# Fitting a minibinder to dihydrodipicolinate reductase

How does a small helical protein grip a surface of strands and flexible loops, where nonpolar side chains lie among charges and exposed backbone? Any polar group it covers gives up water and needs a new partner. That is the problem on this target, dihydrodipicolinate reductase from Alphaproteobacteria. All structures and binding outcomes here come from computation, and none from the laboratory.

Target sequence: MAYGAATVSLLAACLFATGPFSASAAAADPMAPKDIQATFFDGRSFTATTPSGVSFRIVFEADGTVRREPTTAKAGAKGEGTWTLGPDGFCTTWKGAKANCFTVTKAGPNAWSVMKGPELKATWTK

Starting binder, 64 residues: MSERERLMEEMKGALAAFGSAEEFMDFFGVSKEEFRRFLEELLRSDVPEEVAAKARQFLRELEQ

A model of the two together, with the target as the first chain:
């Protein structure tokens, strides 16, 4: 009796359920302005970093003031200003400057993207 | 010193640290028109070539 070569595959057929996929998530929604305020505008400091790596500590006080200080040797300018909530996010007005407005989108467990339209302007980390 | 003068001094001191005009403008909260004027005024002043080169780079970016 010749034994034929028997190839025993123990592969489980985990292929494929072409699923009902439906629900592909869209891009993450921006945080509501009140959620931005509740999460960040409580007088505690956190780090903001620009896309080119300029890093600073920032503090938003509940009374509508905001301040920043550089944290890297590259420096950045320290500043003081005011903040307000807007319809889609928040705005800052640094002393001597005009108001600039942003949205905030969660980017990870301890990271948030500060956006102006589709463009990333800073990452906030706690 | 006025708030505006202080802002302009801080912008001048930080100019070389940023990689793009748009990032700089958002960091400092200045409009495109204000920033263009600042850069043009900076180039008319007596500044080191490193600063002047950065200012010219950013002016080119604003024209796109």
């Amino acid at each position: 009796m010749a034994y034929g070569a028997a190839t025993v595959s123990l592969l489980a057929a985990c292929l494929f359920a072409t699923g009902p996929f439906s629900a592909s998530a869209a891009a993450a929604d921006p945080m509501a302005p009140k959620d931005i305020q509740a999460t960040f505008f409580d007088g505690r400091s956190f780090t903001a970093t620009t896309p080119s790596g300029v890093s600073f500590r920032i503090v938003f006080e509940a009374d509508g003031t905001v301040r920043r200080e550089p944290t890297t040797a590259k420096a950045g300018a320290k500043g003081e200003g005011t903040w307000t909530l807007g319809p889609d996010g928040f705005c800052t007005t640094w002393k001597g400057a005009k108001a600039n407005c942003f949205t905030v989108t969660k980017a990870g467990p301890n990271a948030w993207s500060v956006m102006k339209g589709p463009e990333l302007k800073a990452t906030w980390t706690k | 010193m006025s708030e505006r003068e202080r802002l302009m001094e801080e912008m001048k001191g930080a100019l070389a640290a940023f990689g793009s005009a748009e990032e700089f403008m958002d960091f400092f909260g200045v409009s495109k028109e204000e920033f263009r004027r600042f850069l043009e005024e900076l180039l008319r002043s007596d500044v080191p070539e490193e600063v002047a080169a950065k200012a010219r780079q950013f002016l080119r970016e604003l024209e796109q």

Each candidate is compared with the baseline, the best design so far. Residues belong to the binder unless marked as the target's.

## The first two helices and their connecting loop

The starting binder has no reliable placement on the target, so E3 and E22 have no known partners. Is it correct that E3K+E22D outperforms it in predicted binding? Incorrect; the candidate underperforms. It also lacks a clear placement, and the two replacements cannot be judged separately.

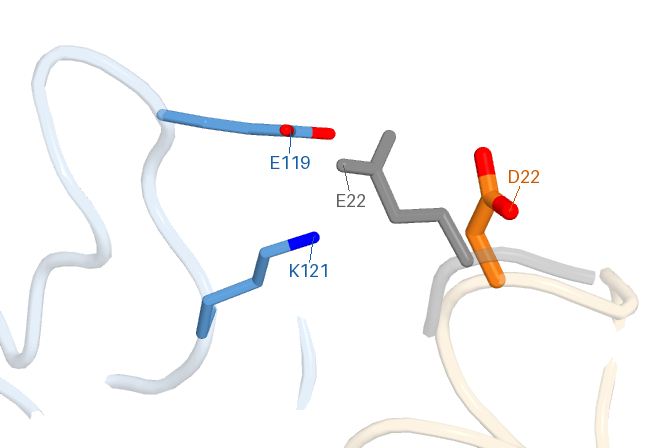
E22D near target E119 and K121, with the old side chain gray, the new one orange and target residues blue. Dashes in these pictures mark polar contacts in a single prediction; the discussion ignores those that don't recur across predictions.

Would E23R, reversing the charge of a helix 2 residue with no established contacts, be a step backward? Yes, predicted binding worsens. The binder's position remains uncertain, so no contact explains the loss.

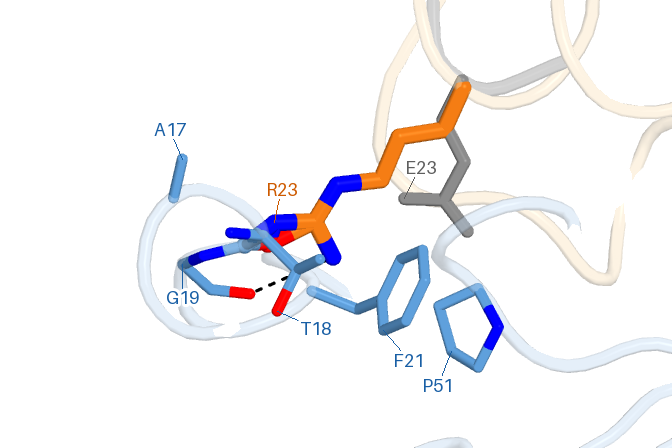
E23R, with the old binder laid onto the new pose, near target A17, T18, G19, F21 and P51.

A17 ends helix 1 and G19 lies in the following loop, both without defined partners. Is the binder predicted to be worse after A17K+G19N? No, it binds far better in the model and now settles into place. K17 grazes target S52 and V54, while N19 rests against S52 and hydrogen-bonds to it through its own backbone. This comparison cannot divide the credit, and both replacements enter the baseline.

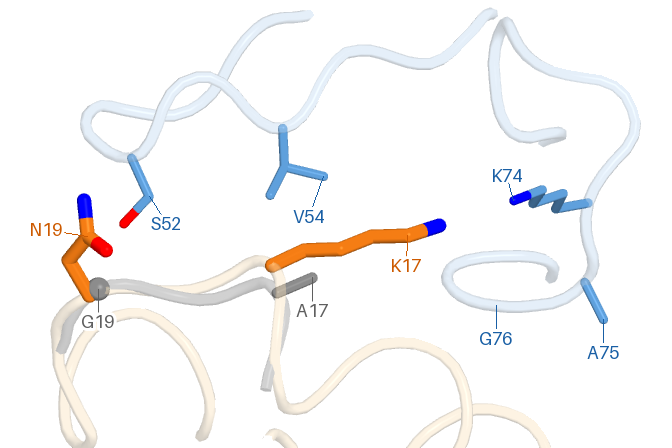
A17K+G19N with target S52, V54, K74, A75 and G76.

## Helix 1 and the stretch around target S52

R6, in helix 1, has no lasting contact with the target. Is it correct that R6Y outperforms the baseline? Correct; predicted binding improves, and Y6 is kept. The tyrosine only brushes target K78 and G79. Elsewhere, R4 loses a hydrogen bond to the backbone of target G96, and D26 no longer sits close to the like charge of target E119. Removing a positive charge near a lysine may help, but the contacts offer no firm explanation.

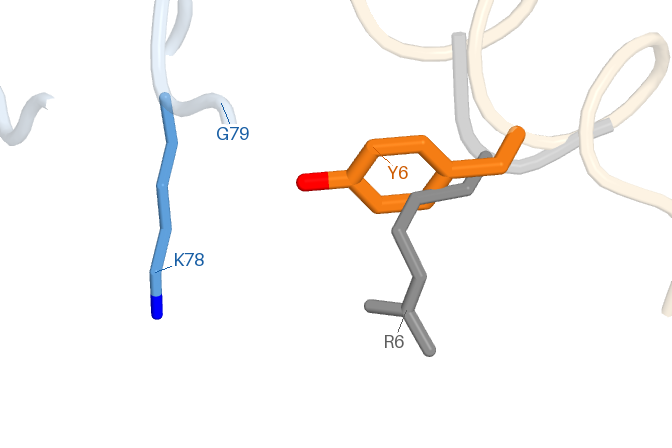
R6Y with target K78 and G79.

Loop residue S20 lightly touches target S52, and E22 in helix 2 lies near the similarly negative target E119. Would S20N+E22V be a step backward? Yes, predicted binding worsens greatly. N20 still skims target S52, but V22 finds no regular partner. L7 leaves target A97, and the backbone hydrogen bonds from N19 to target S52 and from D26 to target N100 disappear. Either replacement could be responsible for this widespread loosening.

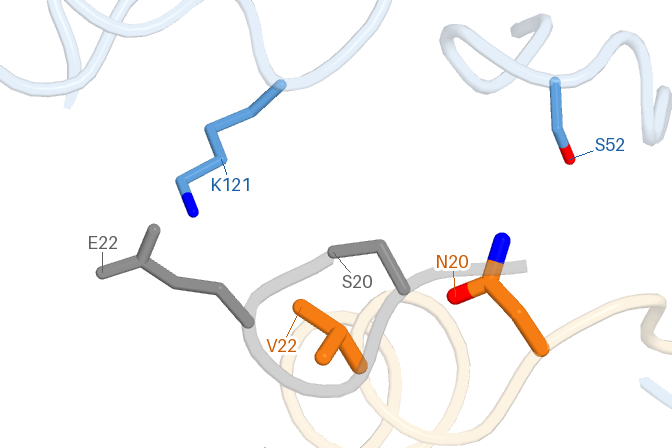
S20N+E22V with target S52 and K121.

From helix 1, E10 hydrogen-bonds to the backbone of target A77 and K78. Is the binder worse after E10D? Yes, it is predicted to bind far worse. D10 merely grazes target G76 and K78, although R4 regains its bond to target G96. Aspartate is one carbon shorter, and probably leaves its charge near the loop without reaching the backbone partners.

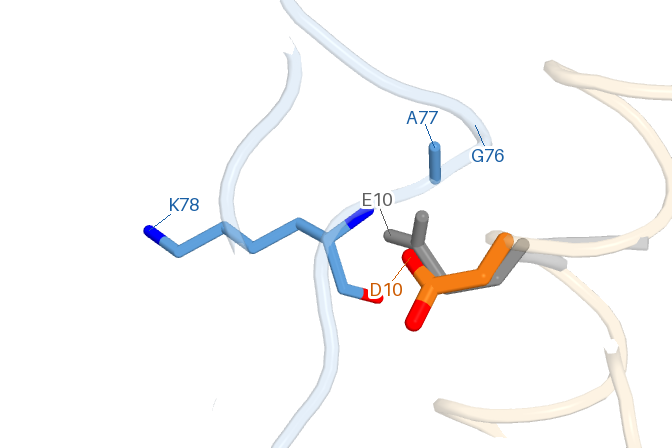
E10D with target G76, A77 and K78.

N19 lies against target S52 and shares a hydrogen bond with it. Is it correct that N19G, restoring the original residue, outperforms the baseline? Incorrect; it underperforms badly in the prediction, and the placement becomes uncertain again. K17 is still present, so it cannot sustain the interface without N19. Glycine also has a backbone able to make that bond, which suggests that asparagine contributes by packing or by steadying the loop.

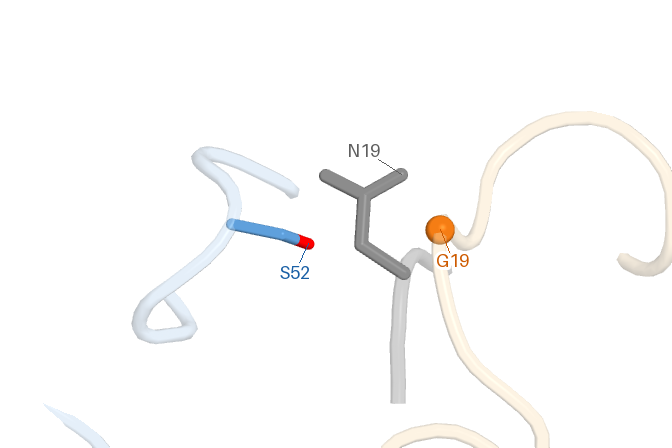
N19G with target S52.

Would E10T be a step backward, given the glutamate's bonds to the backbone of target A77 and K78? No, predicted binding more or less stands still, and the baseline keeps E10. T10 nestles against target A77, while D26 approaches target E119 again. Those hydrogen bonds are therefore replaceable: a small neutral residue that packs seems to serve where a short charged one does not.

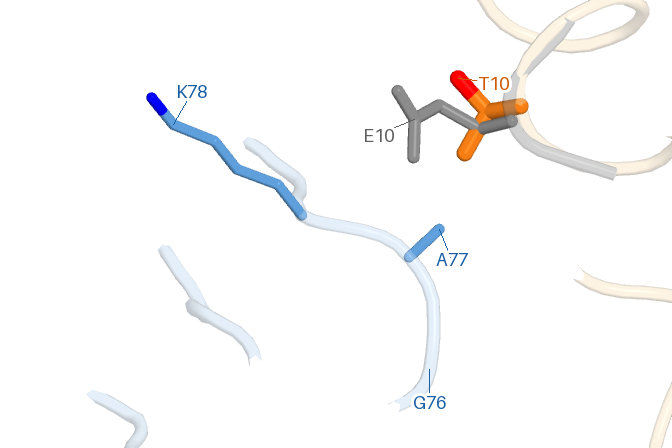
E10T with target G76, A77 and K78.

F18, in the loop after helix 1, leans on target V54. Is the binder worse after F18M? Yes, its computed binding is far worse, with no dependable placement. Methionine is also nonpolar, but its flexible chain probably cannot match a rigid ring in covering the valine or supporting the loop.

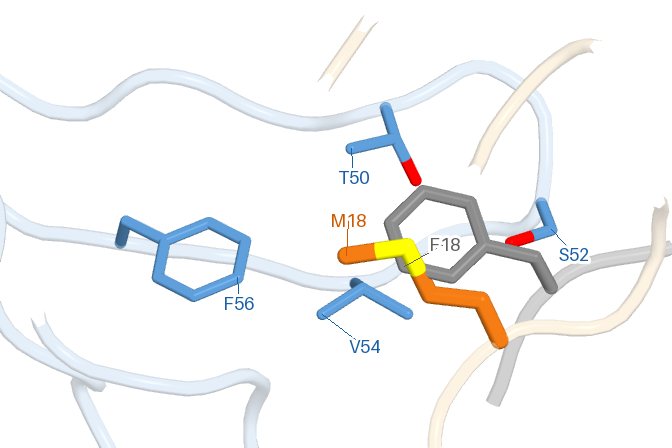
F18M with target T50, S52, V54 and F56.

## Opposite target E119 and A77

E22 holds a negative charge close to target E119. Is it correct that E22S outperforms the baseline? Correct; it is predicted to bind better and is carried forward. S22 hydrogen-bonds to both target E119 and K121, plausibly turning a repulsion into an attraction. Nearby, D26 trades its salt bridge with target K116 for packing against that residue, and comes close to target E119.

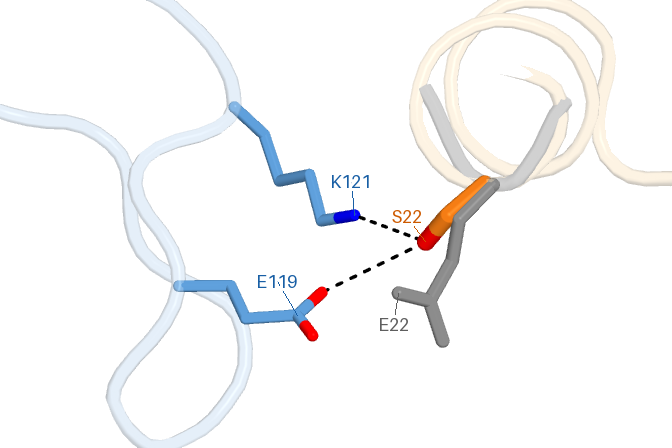
E22S with target E119 and K121.

Would S22L, replacing the serine that links target E119 and K121, be a step backward? Yes, predicted binding worsens sharply, and the binder loses its defined position. Leucine is uncharged too, but its bulky side chain cannot form hydrogen bonds. Removing the acid is apparently not enough between these two charges.

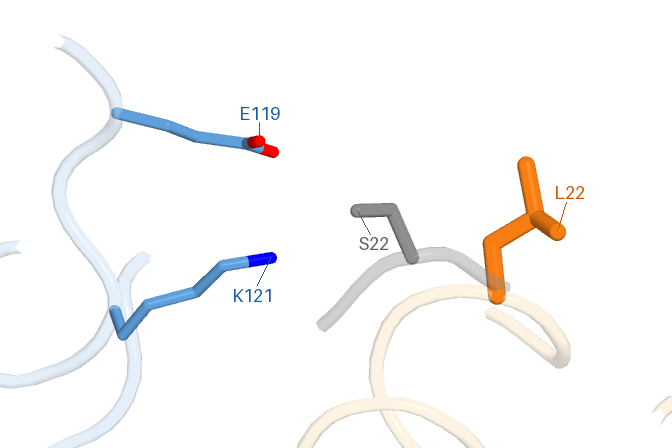
S22L with target E119 and K121.

A14, in helix 1, just reaches target A77. Is the binder worse after A14I? Yes, it binds worse in the model. This happens even though I14 packs against target A77 and D26 recovers its salt bridge with target K116. The contacts do not account for the loss, though a branched side chain might crowd its neighbors.

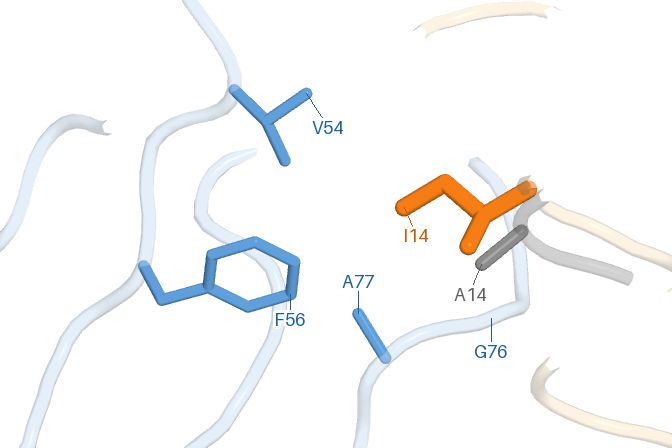
A14I with target V54, F56, G76 and A77.

In the current baseline, E10 bonds to the backbone of target K78, and S22 to target E119 and K121. Is it correct that E10Y+S22N outperforms it? Incorrect; predicted binding is far weaker, and no reliable arrangement emerges. Both side chains grow and either might fit poorly, but neither can be blamed alone.

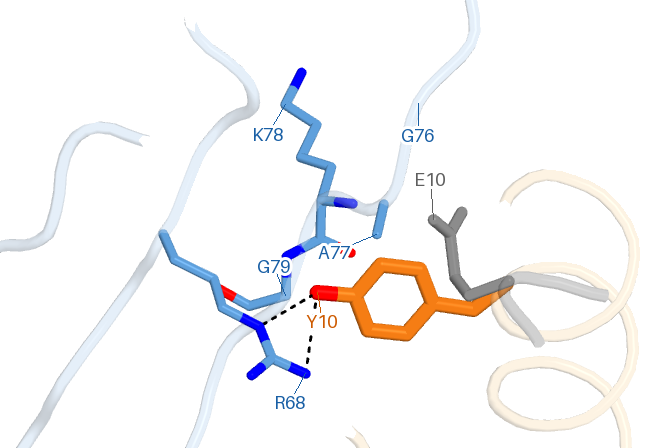
E10Y, from E10Y+S22N, with target R68, G76, A77, K78 and G79.

## The aromatic contact and the rim

F27, in helix 2, sits against target T50, F56, R68 and A77, with its backbone hydrogen-bonded to R68. Would F27Y be a step backward? Yes, modelled binding worsens. Y27 keeps the contacts with target F56 and R68 but exchanges T50 and A77 for V54. Gains elsewhere, an E10 bond to the backbone of target A77 and a D26 salt bridge with target K116, do not compensate. The added hydroxyl probably shifts the ring in a spot better suited to plain hydrocarbon.

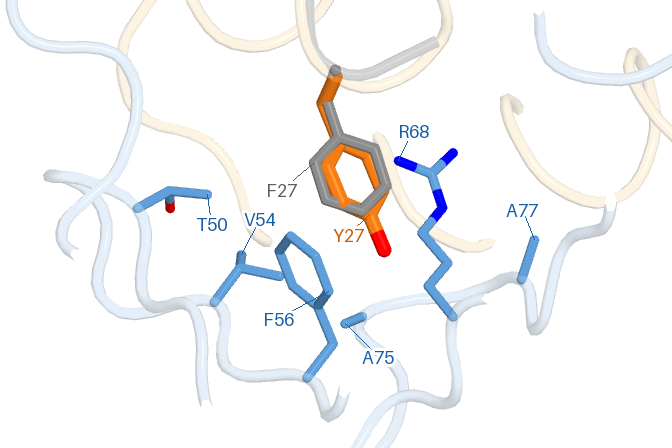
F27Y with target T50, V54, F56, R68, A75 and A77.

E34, in helix 3, makes only glancing contact with target K98. Is the binder worse after E34V? No, it is predicted to bind about the same, and E34 stays. V34 has no consistent partner, while E10 adds a bond to the backbone of target A77. The glutamate seems to contribute little at this edge.

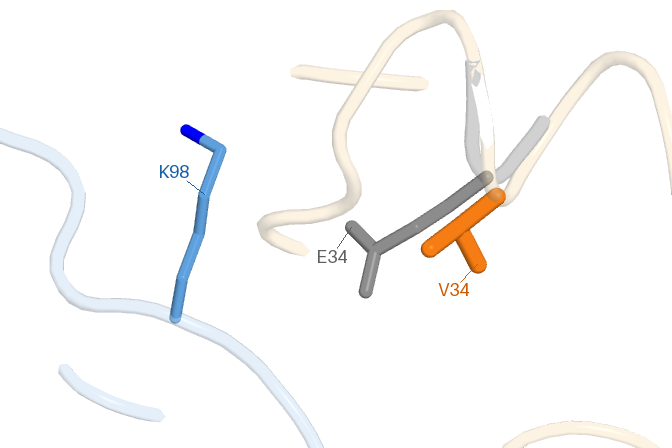
E34V with target K98.

R4, early in helix 1, brushes target G96. Is it correct that R4T outperforms the baseline? Incorrect; predicted performance is on par, and R4 remains. T4 makes no lasting contact, which suggests that this touch is dispensable.

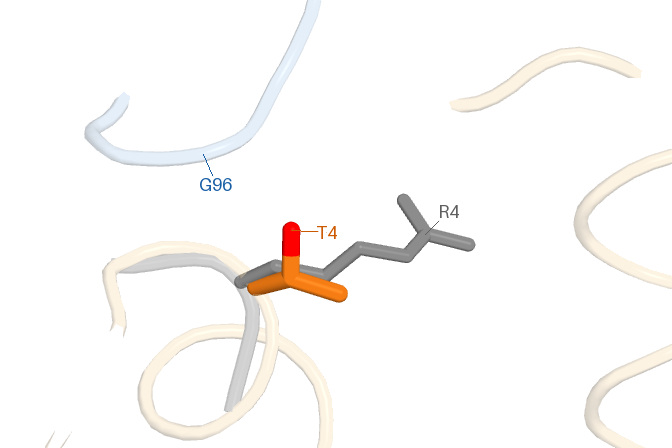
R4T with target G96.

## The whole interface

The best design carries R6Y+A17K+G19N+E22S. It is predicted to bind far better than the starting binder, with a confidently modelled interface.

Final sequence: MSEREYLMEEMKGALAKFNSASEFMDFFGVSKEEFRRFLEELLRSDVPEEVAAKARQFLRELEQ

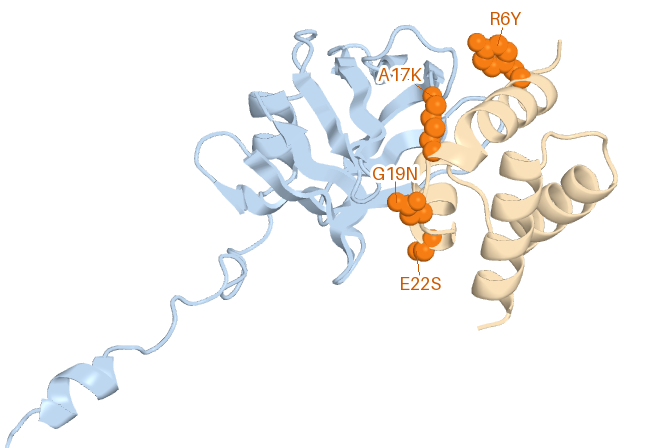
The final complex, with the target pale blue, the binder pale orange and side chains that differ from the start as orange spheres.

What does this target want from a binder? The predictions favor phenylalanine at 18, against target V54, and at 27, against target T50, F56, R68 and A77. They favor asparagine at 19 beside target S52, and a small hydrogen-bonding serine at 22 between target E119 and K121. Position 10 accepts either a glutamate that reaches the target's backbone or a threonine that packs on target A77. Tyrosine is preferred to arginine at 6, while positions 4 and 34 tolerate the replacements tried.

Other modelled contacts complete the interface, though their individual worth is untested in this arrangement. E23 hydrogen-bonds to target T50 and S52, and D26 bonds to target N100 and forms a salt bridge with target K121. E3 rests on target K95, L7 on target G96 and A97, and F28 on target A77, while G29 pairs backbone to backbone with target K98.

The predictions argue against aspartate at 10, isoleucine at 14, methionine at 18, glycine at 19, glutamate or leucine at 22, and tyrosine at 27. At this site, even a chemically similar replacement can be costly when its length or shape differs.